# Fitting a nanobody to a pentapeptide repeat protein

How does a binder grip a surface where acidic, basic and greasy side chains lie close together? Polar groups need partners to replace the water they lose, while hydrocarbon needs a snug fit. That is the problem posed by this site on a pentapeptide repeat-containing protein from Paenibacillaceae.

The target sequence, possibly one domain of the protein: MRIHTELTLAEFKELLRSGENHFSNIEVIESGELHDYNLDEVVFEECILTLDFSSSTFRKAKVIDSNIKTCIFANANLSNAEFINNSIEHCIFSHADITGITFVQNSRYSSECTLQDLMELVKE

The starting binder, a 115-residue nanobody: QVQLVESGGGLVQAGGSLRLSCAASGFKRDNIIIYWYRQAPGKEREWVAAINLLRGKPEYADSVKGRFTISRDNAKNTVYLQMNSLKPEDTAVYYCYVSLRDDYWGQGTQVTVSA

Every structure and binding outcome here is computed rather than measured. Residues are numbered sequentially along each chain, not by an antibody scheme. Each variant makes one substitution in the working design, meaning the best design so far, and is compared with it.

1. The binder's I33, in the CDR1 loop, rests against target K69, T70, E89 and H90. Does I to H at position 33 leave less predicted affinity than the working design has? Yes, far less. The variant has no reliable modelled placement on the target. A polar ring is probably a poor replacement for hydrocarbon here.

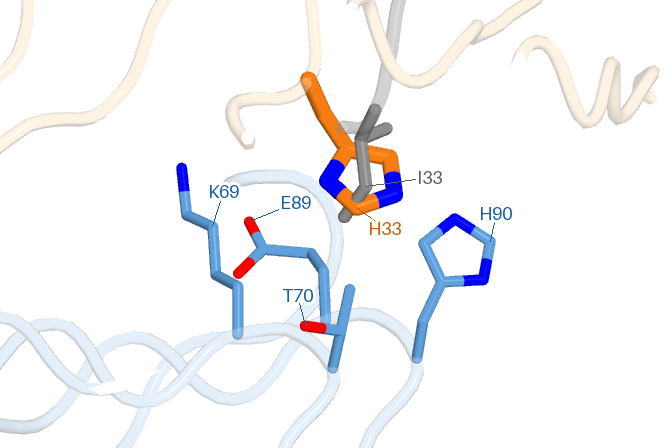
I to H at position 33, with the old side chain in gray, the new one in orange, and target K69, T70, E89 and H90 in blue. Here and below, any dashes link polar atoms that lie close in one sampled model; the description keeps to bonds found in a majority of the models.

2. Also in CDR1, Y35 hydrogen bonds to target K69 and E89 and leans on Y109. Can Y to Q at position 35 be regarded as beneficial? No, it is predicted to be inconsequential, and tyrosine stays. Glutamine keeps the Y109 contact but loses the hydrogen bonds. A new bond from the backbone of binder L100 to target N67 may compensate.

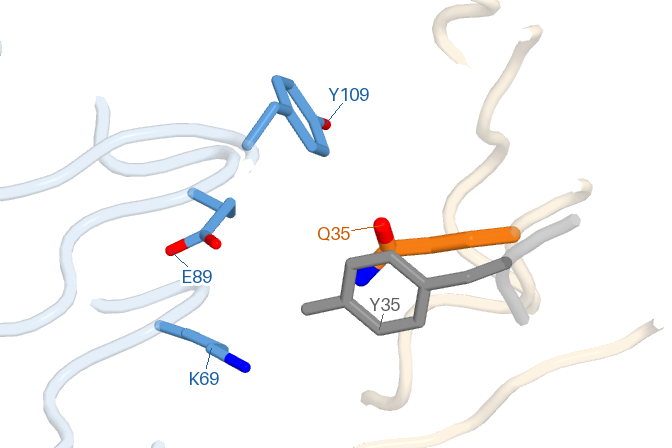
Y to Q at position 35, with target K69, E89 and Y109.

3. In CDR3, R101 forms salt bridges with target E6 and E27. Does R to N at position 101 make the nanobody bind more tightly? No, computed binding is essentially unchanged, so arginine remains. Asparagine only grazes target E27 and I48, which suggests that these salt bridges bring little net benefit at this stage.

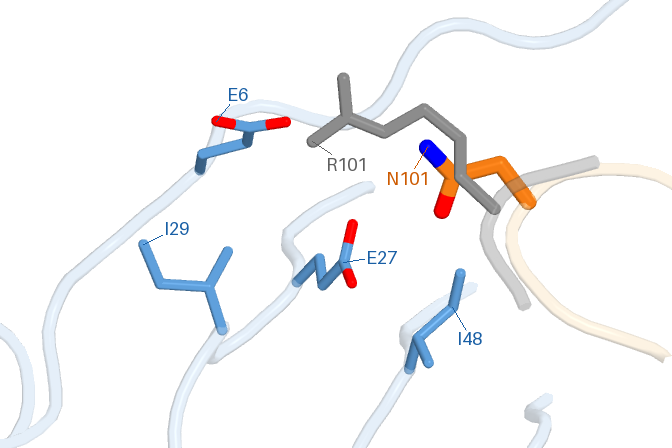
R to N at position 101, with target E6, E27, I29 and I48.

4. R55, in CDR2, hydrogen bonds to the backbone of target T70 and lies against T70 and I72. Does the variant with R to K at position 55 retain less affinity? Yes, it is predicted to retain less. Its placement is too uncertain to assign contacts. Since lysine is also positive, charge alone seems insufficient here.

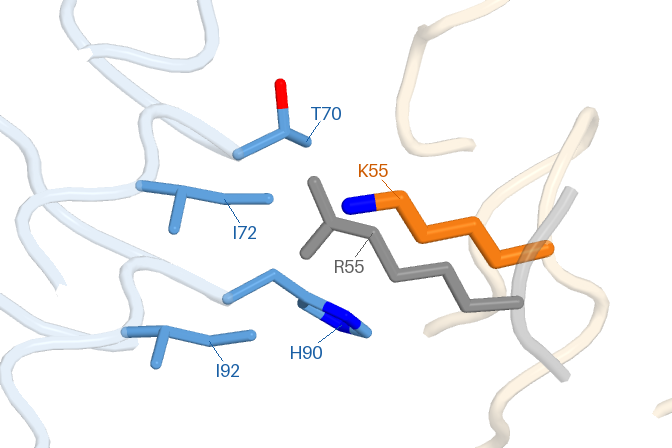
R to K at position 55, with target T70, I72, H90 and I92.

5. The CDR3 residue D102 just brushes target M1. Does D to N at position 102 benefit engagement of the target? No, the prediction is about the same, and aspartate stays. Asparagine finds no lasting partner, although binder R29 gains packing with target E27, and binder N31 with target T50. The charge at 102 appears to matter little in this design.

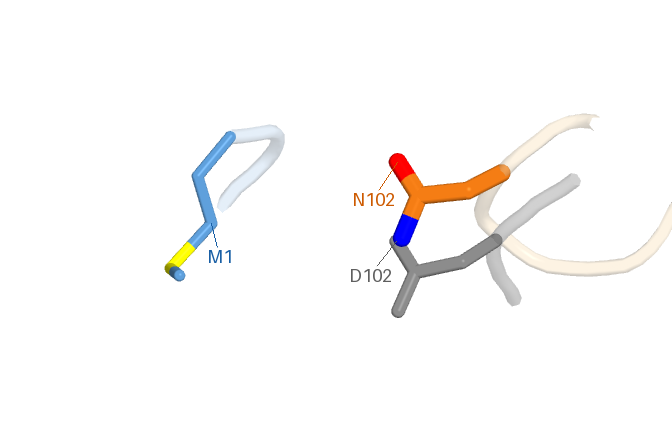
D to N at position 102, with target M1.

6. Binder R55 still touches target T70 and I72 and bonds to the T70 backbone. Does R to Y at position 55 give tighter binding? Yes, predicted binding is tighter, and this becomes the working design. Tyrosine itself only skims target I72. Elsewhere, binder D30 and R101 gain hydrogen bonds to target S31 and H4, respectively, and binder N31 settles against target T50. The benefit may therefore come from a shift in how the loops sit.

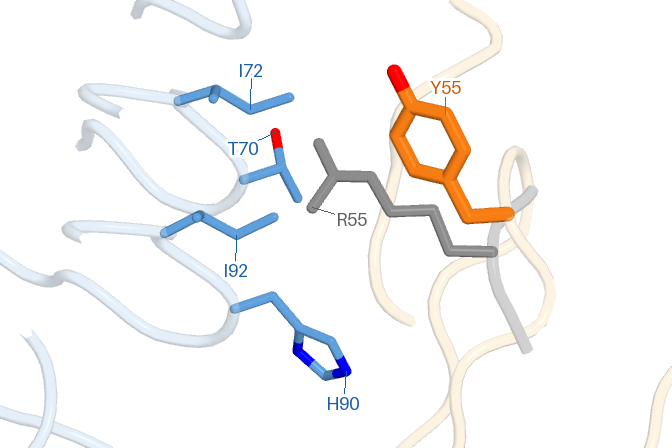
R to Y at position 55, with target T70, I72, H90 and I92.

7. Binder Y35 now hydrogen bonds to target K69 and E89 while pressing against E89 and Y109. Does Y to D at position 35 leave less affinity? Yes, far less is predicted, and no dependable bound arrangement emerges. Unlike the neutral glutamine tolerated earlier, aspartate brings a negative charge near target E89, and it may also be too short to reach Y109.

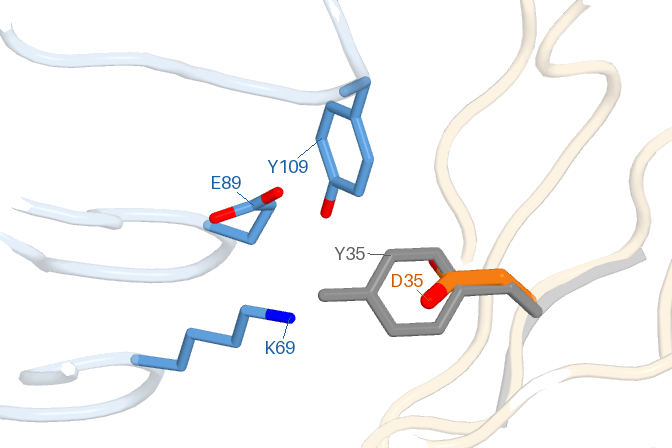
Y to D at position 35, with target K69, E89 and Y109.

8. In the working design, R101 hydrogen bonds to target H4 and N25 and rests on H4. Can R to S at position 101 be considered helpful? No, it is predicted to be detrimental. Serine makes only glancing contact with target R2, E27 and I48. Asparagine was tolerated before, but serine is shorter still, and the arginine's new partners may matter more than its old ones.

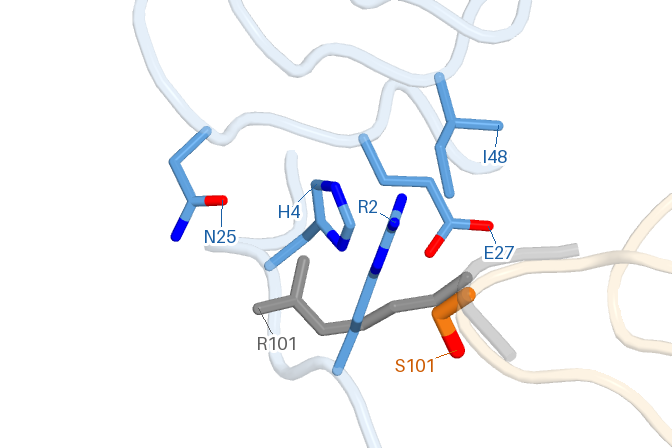
R to S at position 101, with target R2, H4, N25, E27 and I48.

9. Binder I33 remains nestled against target K69, T70, E89 and H90. Does the variant with I to V at position 33 bind more tightly? No, modelled binding is far weaker, with no trustworthy placement. Valine is just one carbon smaller, so filling this space seems to matter along with being nonpolar.

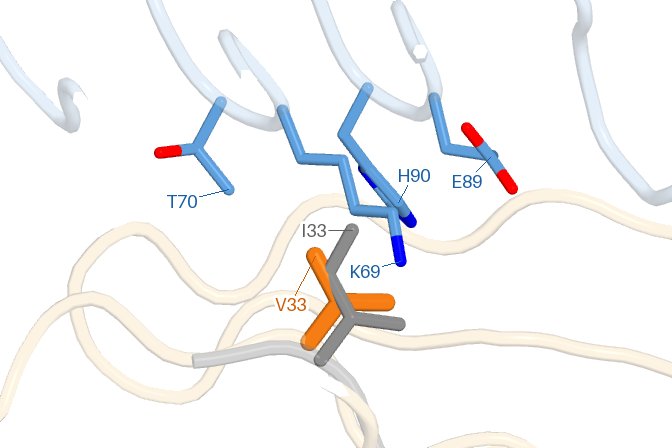
I to V at position 33, with target K69, T70, E89 and H90.

10. I to N at position 33 replaces the same isoleucine, beside target K69, T70, E89 and H90, with an amide. Does this variant hold less affinity? Yes, the prediction is much lower. There is again no settled complex to inspect, but burying a polar amide without suitable partners would probably be costly.

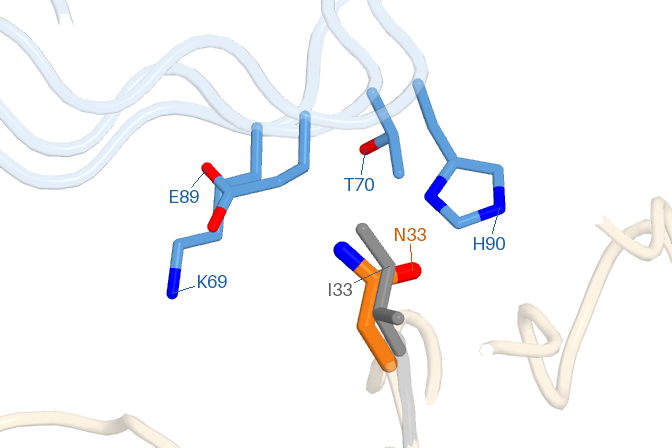
I to N at position 33, with target K69, T70, E89 and H90.

11. L100, in CDR3, makes only faint contact with target I48 and N67. Is L to R at position 100 beneficial for engagement? Yes, the predicted benefit is large, and the substitution is carried forward. Arginine forms a salt bridge with target E27, hydrogen bonds to the V28 backbone and lies along I48, while its own backbone bonds to N67. Binder R29 gains a salt bridge to target E6 and binder D30 engages target S31 more closely, though binder N31 and R101 give up some contacts. Arginine's long stem and charged tip likely suit a nonpolar patch bordered by acid.

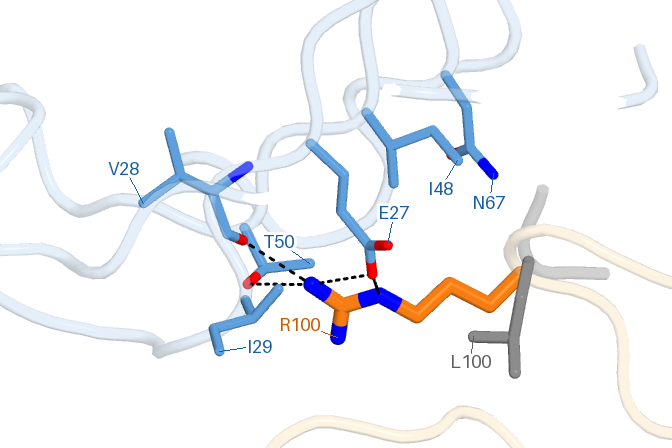
L to R at position 100, with target E27, V28, I29, I48, T50 and N67.

12. In CDR1, N31 sits against target T50 and T70 and hydrogen bonds to T70. Does N to Q at position 31 tighten binding? No, it is expected to be far weaker. Glutamine still touches both threonines, but the hydrogen bond disappears, as does binder D30's packing against target S31. The extra carbon probably carries the amide out of bonding position.

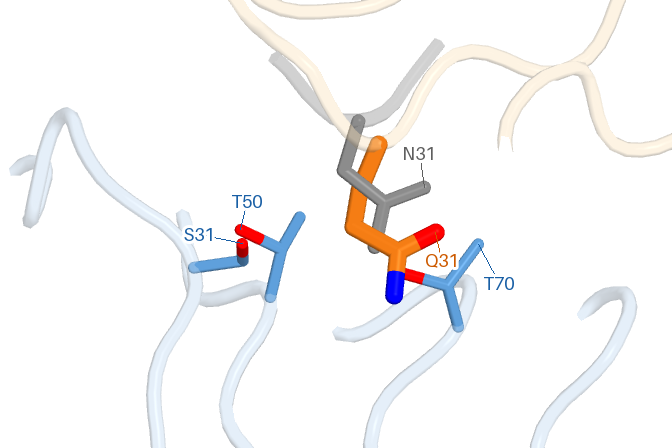
N to Q at position 31, with target S31, T50 and T70.

13. Binder I33 still contacts target K69, T70, E89 and H90. Does the variant with I to L at position 33 retain less affinity? No, it is predicted to hold more, and it becomes the working design. Leucine confines its packing to target E89 and H90, and binder S99 gains a hydrogen bond to target K69. Moving the side chain's branch point may preserve the nonpolar bulk while freeing that lysine for a polar partner.

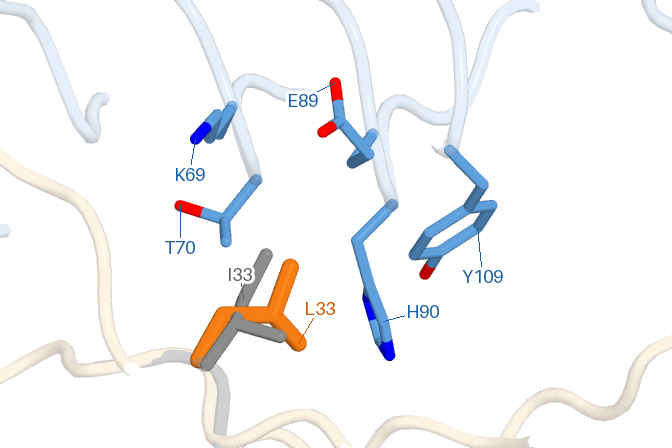
I to L at position 33, with target K69, T70, E89, H90 and Y109.

14. Binder N31 continues to touch target T50 and hydrogen bond to T70. Can N to I at position 31 be counted as beneficial? No, it is computed to be strongly detrimental. Isoleucine has no consistent target contact. Binder R29 loses its salt bridge to target E27, and binder D30 its hydrogen bonds to target S31. Despite new packing by binder I32 and R101, removing the short amide seems to unsettle this stretch of CDR1.

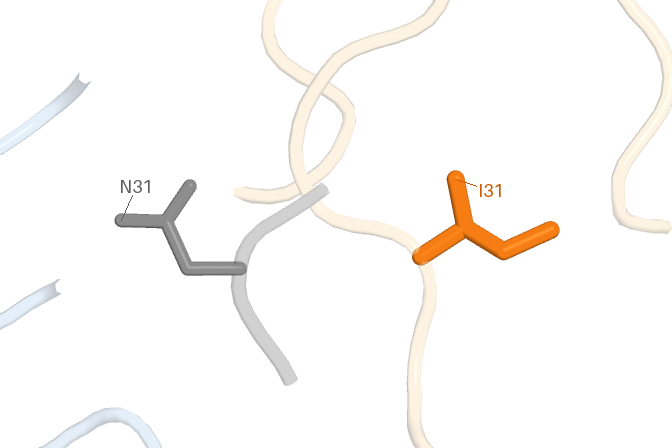
N to I at position 31, with the old binder laid onto the new pose and no target residue near enough to draw.

15. Binder D102 now has no stable partner on the target. Does D to S at position 102 produce a tighter binder? No, predicted binding is weaker. Serine lightly touches target M1, while binder D30 and R101 lose packing with target S31 and I3, respectively. Given that neutral asparagine was tolerated earlier, an indirect effect on loop shape is more plausible than a need for charge.

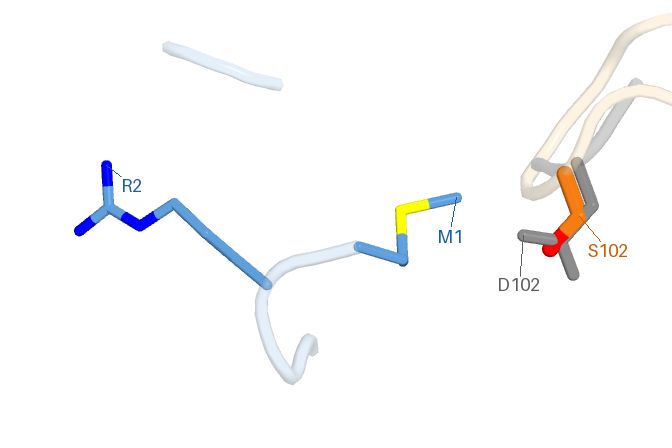
D to S at position 102, with target M1 and R2.

16. Binder R100 engages target E27, V28, I48 and N67. Does R to G at position 100 leave less affinity? Yes, predicted affinity falls sharply. Glycine scarcely reaches target I48 and N67. Binder N31 regains some contacts, but R29 loses its salt bridge to target E6, and binder D30 and R101 lose packing. This suggests that the arginine both grips the target and supports nearby interactions.

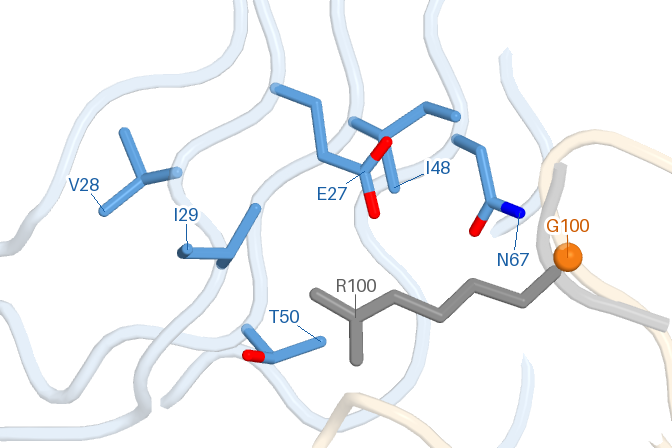
R to G at position 100, with target E27, V28, I29, I48, T50 and N67.

17. Binder R101 now forms a salt bridge with target E6, bonds to the backbones of M1 and I3, and rests against I3 and I48. Does R to Y at position 101 help engagement? No, it is predicted to be detrimental. Tyrosine lies against target E27 and I48 without those polar bonds, and binder D30 loses packing with target S31. In this setting, a ring apparently cannot replace arginine's charge and hydrogen bonding.

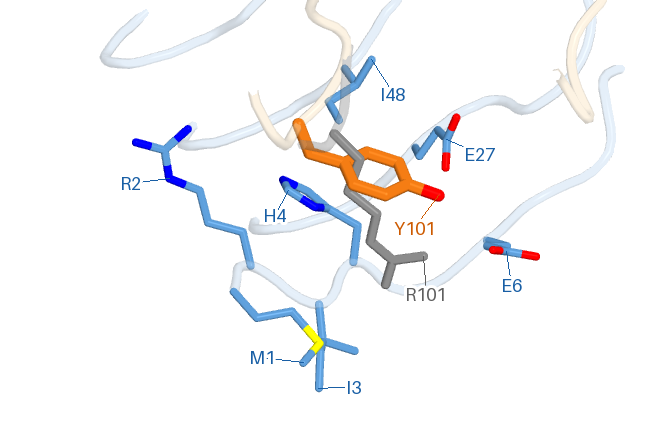
R to Y at position 101, with target M1, R2, I3, H4, E6, E27 and I48.

The best design overall combines R to Y at position 55, L to R at position 100 and I to L at position 33. It is predicted to bind far better than the starting nanobody, and its interface is modelled with confidence.

Its sequence: QVQLVESGGGLVQAGGSLRLSCAASGFKRDNILIYWYRQAPGKEREWVAAINLLYGKPEYADSVKGRFTISRDNAKNTVYLQMNSLKPEDTAVYYCYVSRRDDYWGQGTQVTVSA

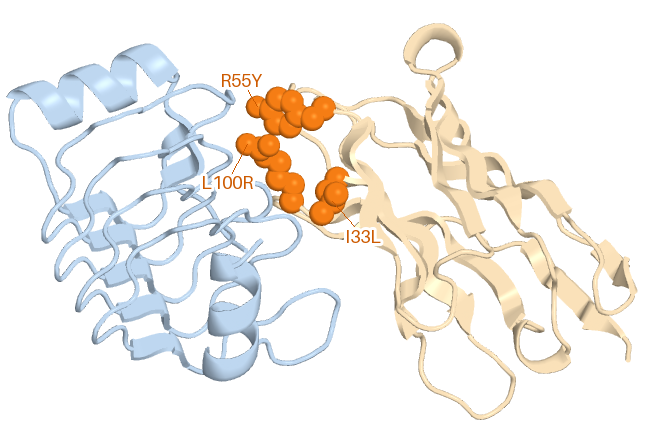
The final complex, with the target in pale blue, the binder in pale orange and the side chains that differ from the start as orange spheres.

So what does this target want from a binder? Near its acidic E6 and E27, the predictions favor long, positive side chains, most clearly arginine at binder position 100. Binder R29 and R101 serve the same region, and although asparagine is tolerated at 101 in the starting design, serine and tyrosine fare worse in later ones.

In CDR1, the predictions favor a precise fit. Position 33 does best with leucine against target E89 and H90, followed by isoleucine. Position 31 prefers asparagine, which hydrogen bonds to target T70. Position 35 suits tyrosine beside target K69, E89 and Y109, with glutamine about equal in the starting design. Tyrosine at binder position 55 and aspartate at 102 are favored over arginine and serine, respectively, despite little direct contact. Binder W47, A50, N52, K57 and E59 cover target H90 and Y109, but their preferences are untested.

The predictions argue most strongly against a smaller or polar side chain at 33, a longer or greasy one at 31, aspartate at 35 and glycine at 100.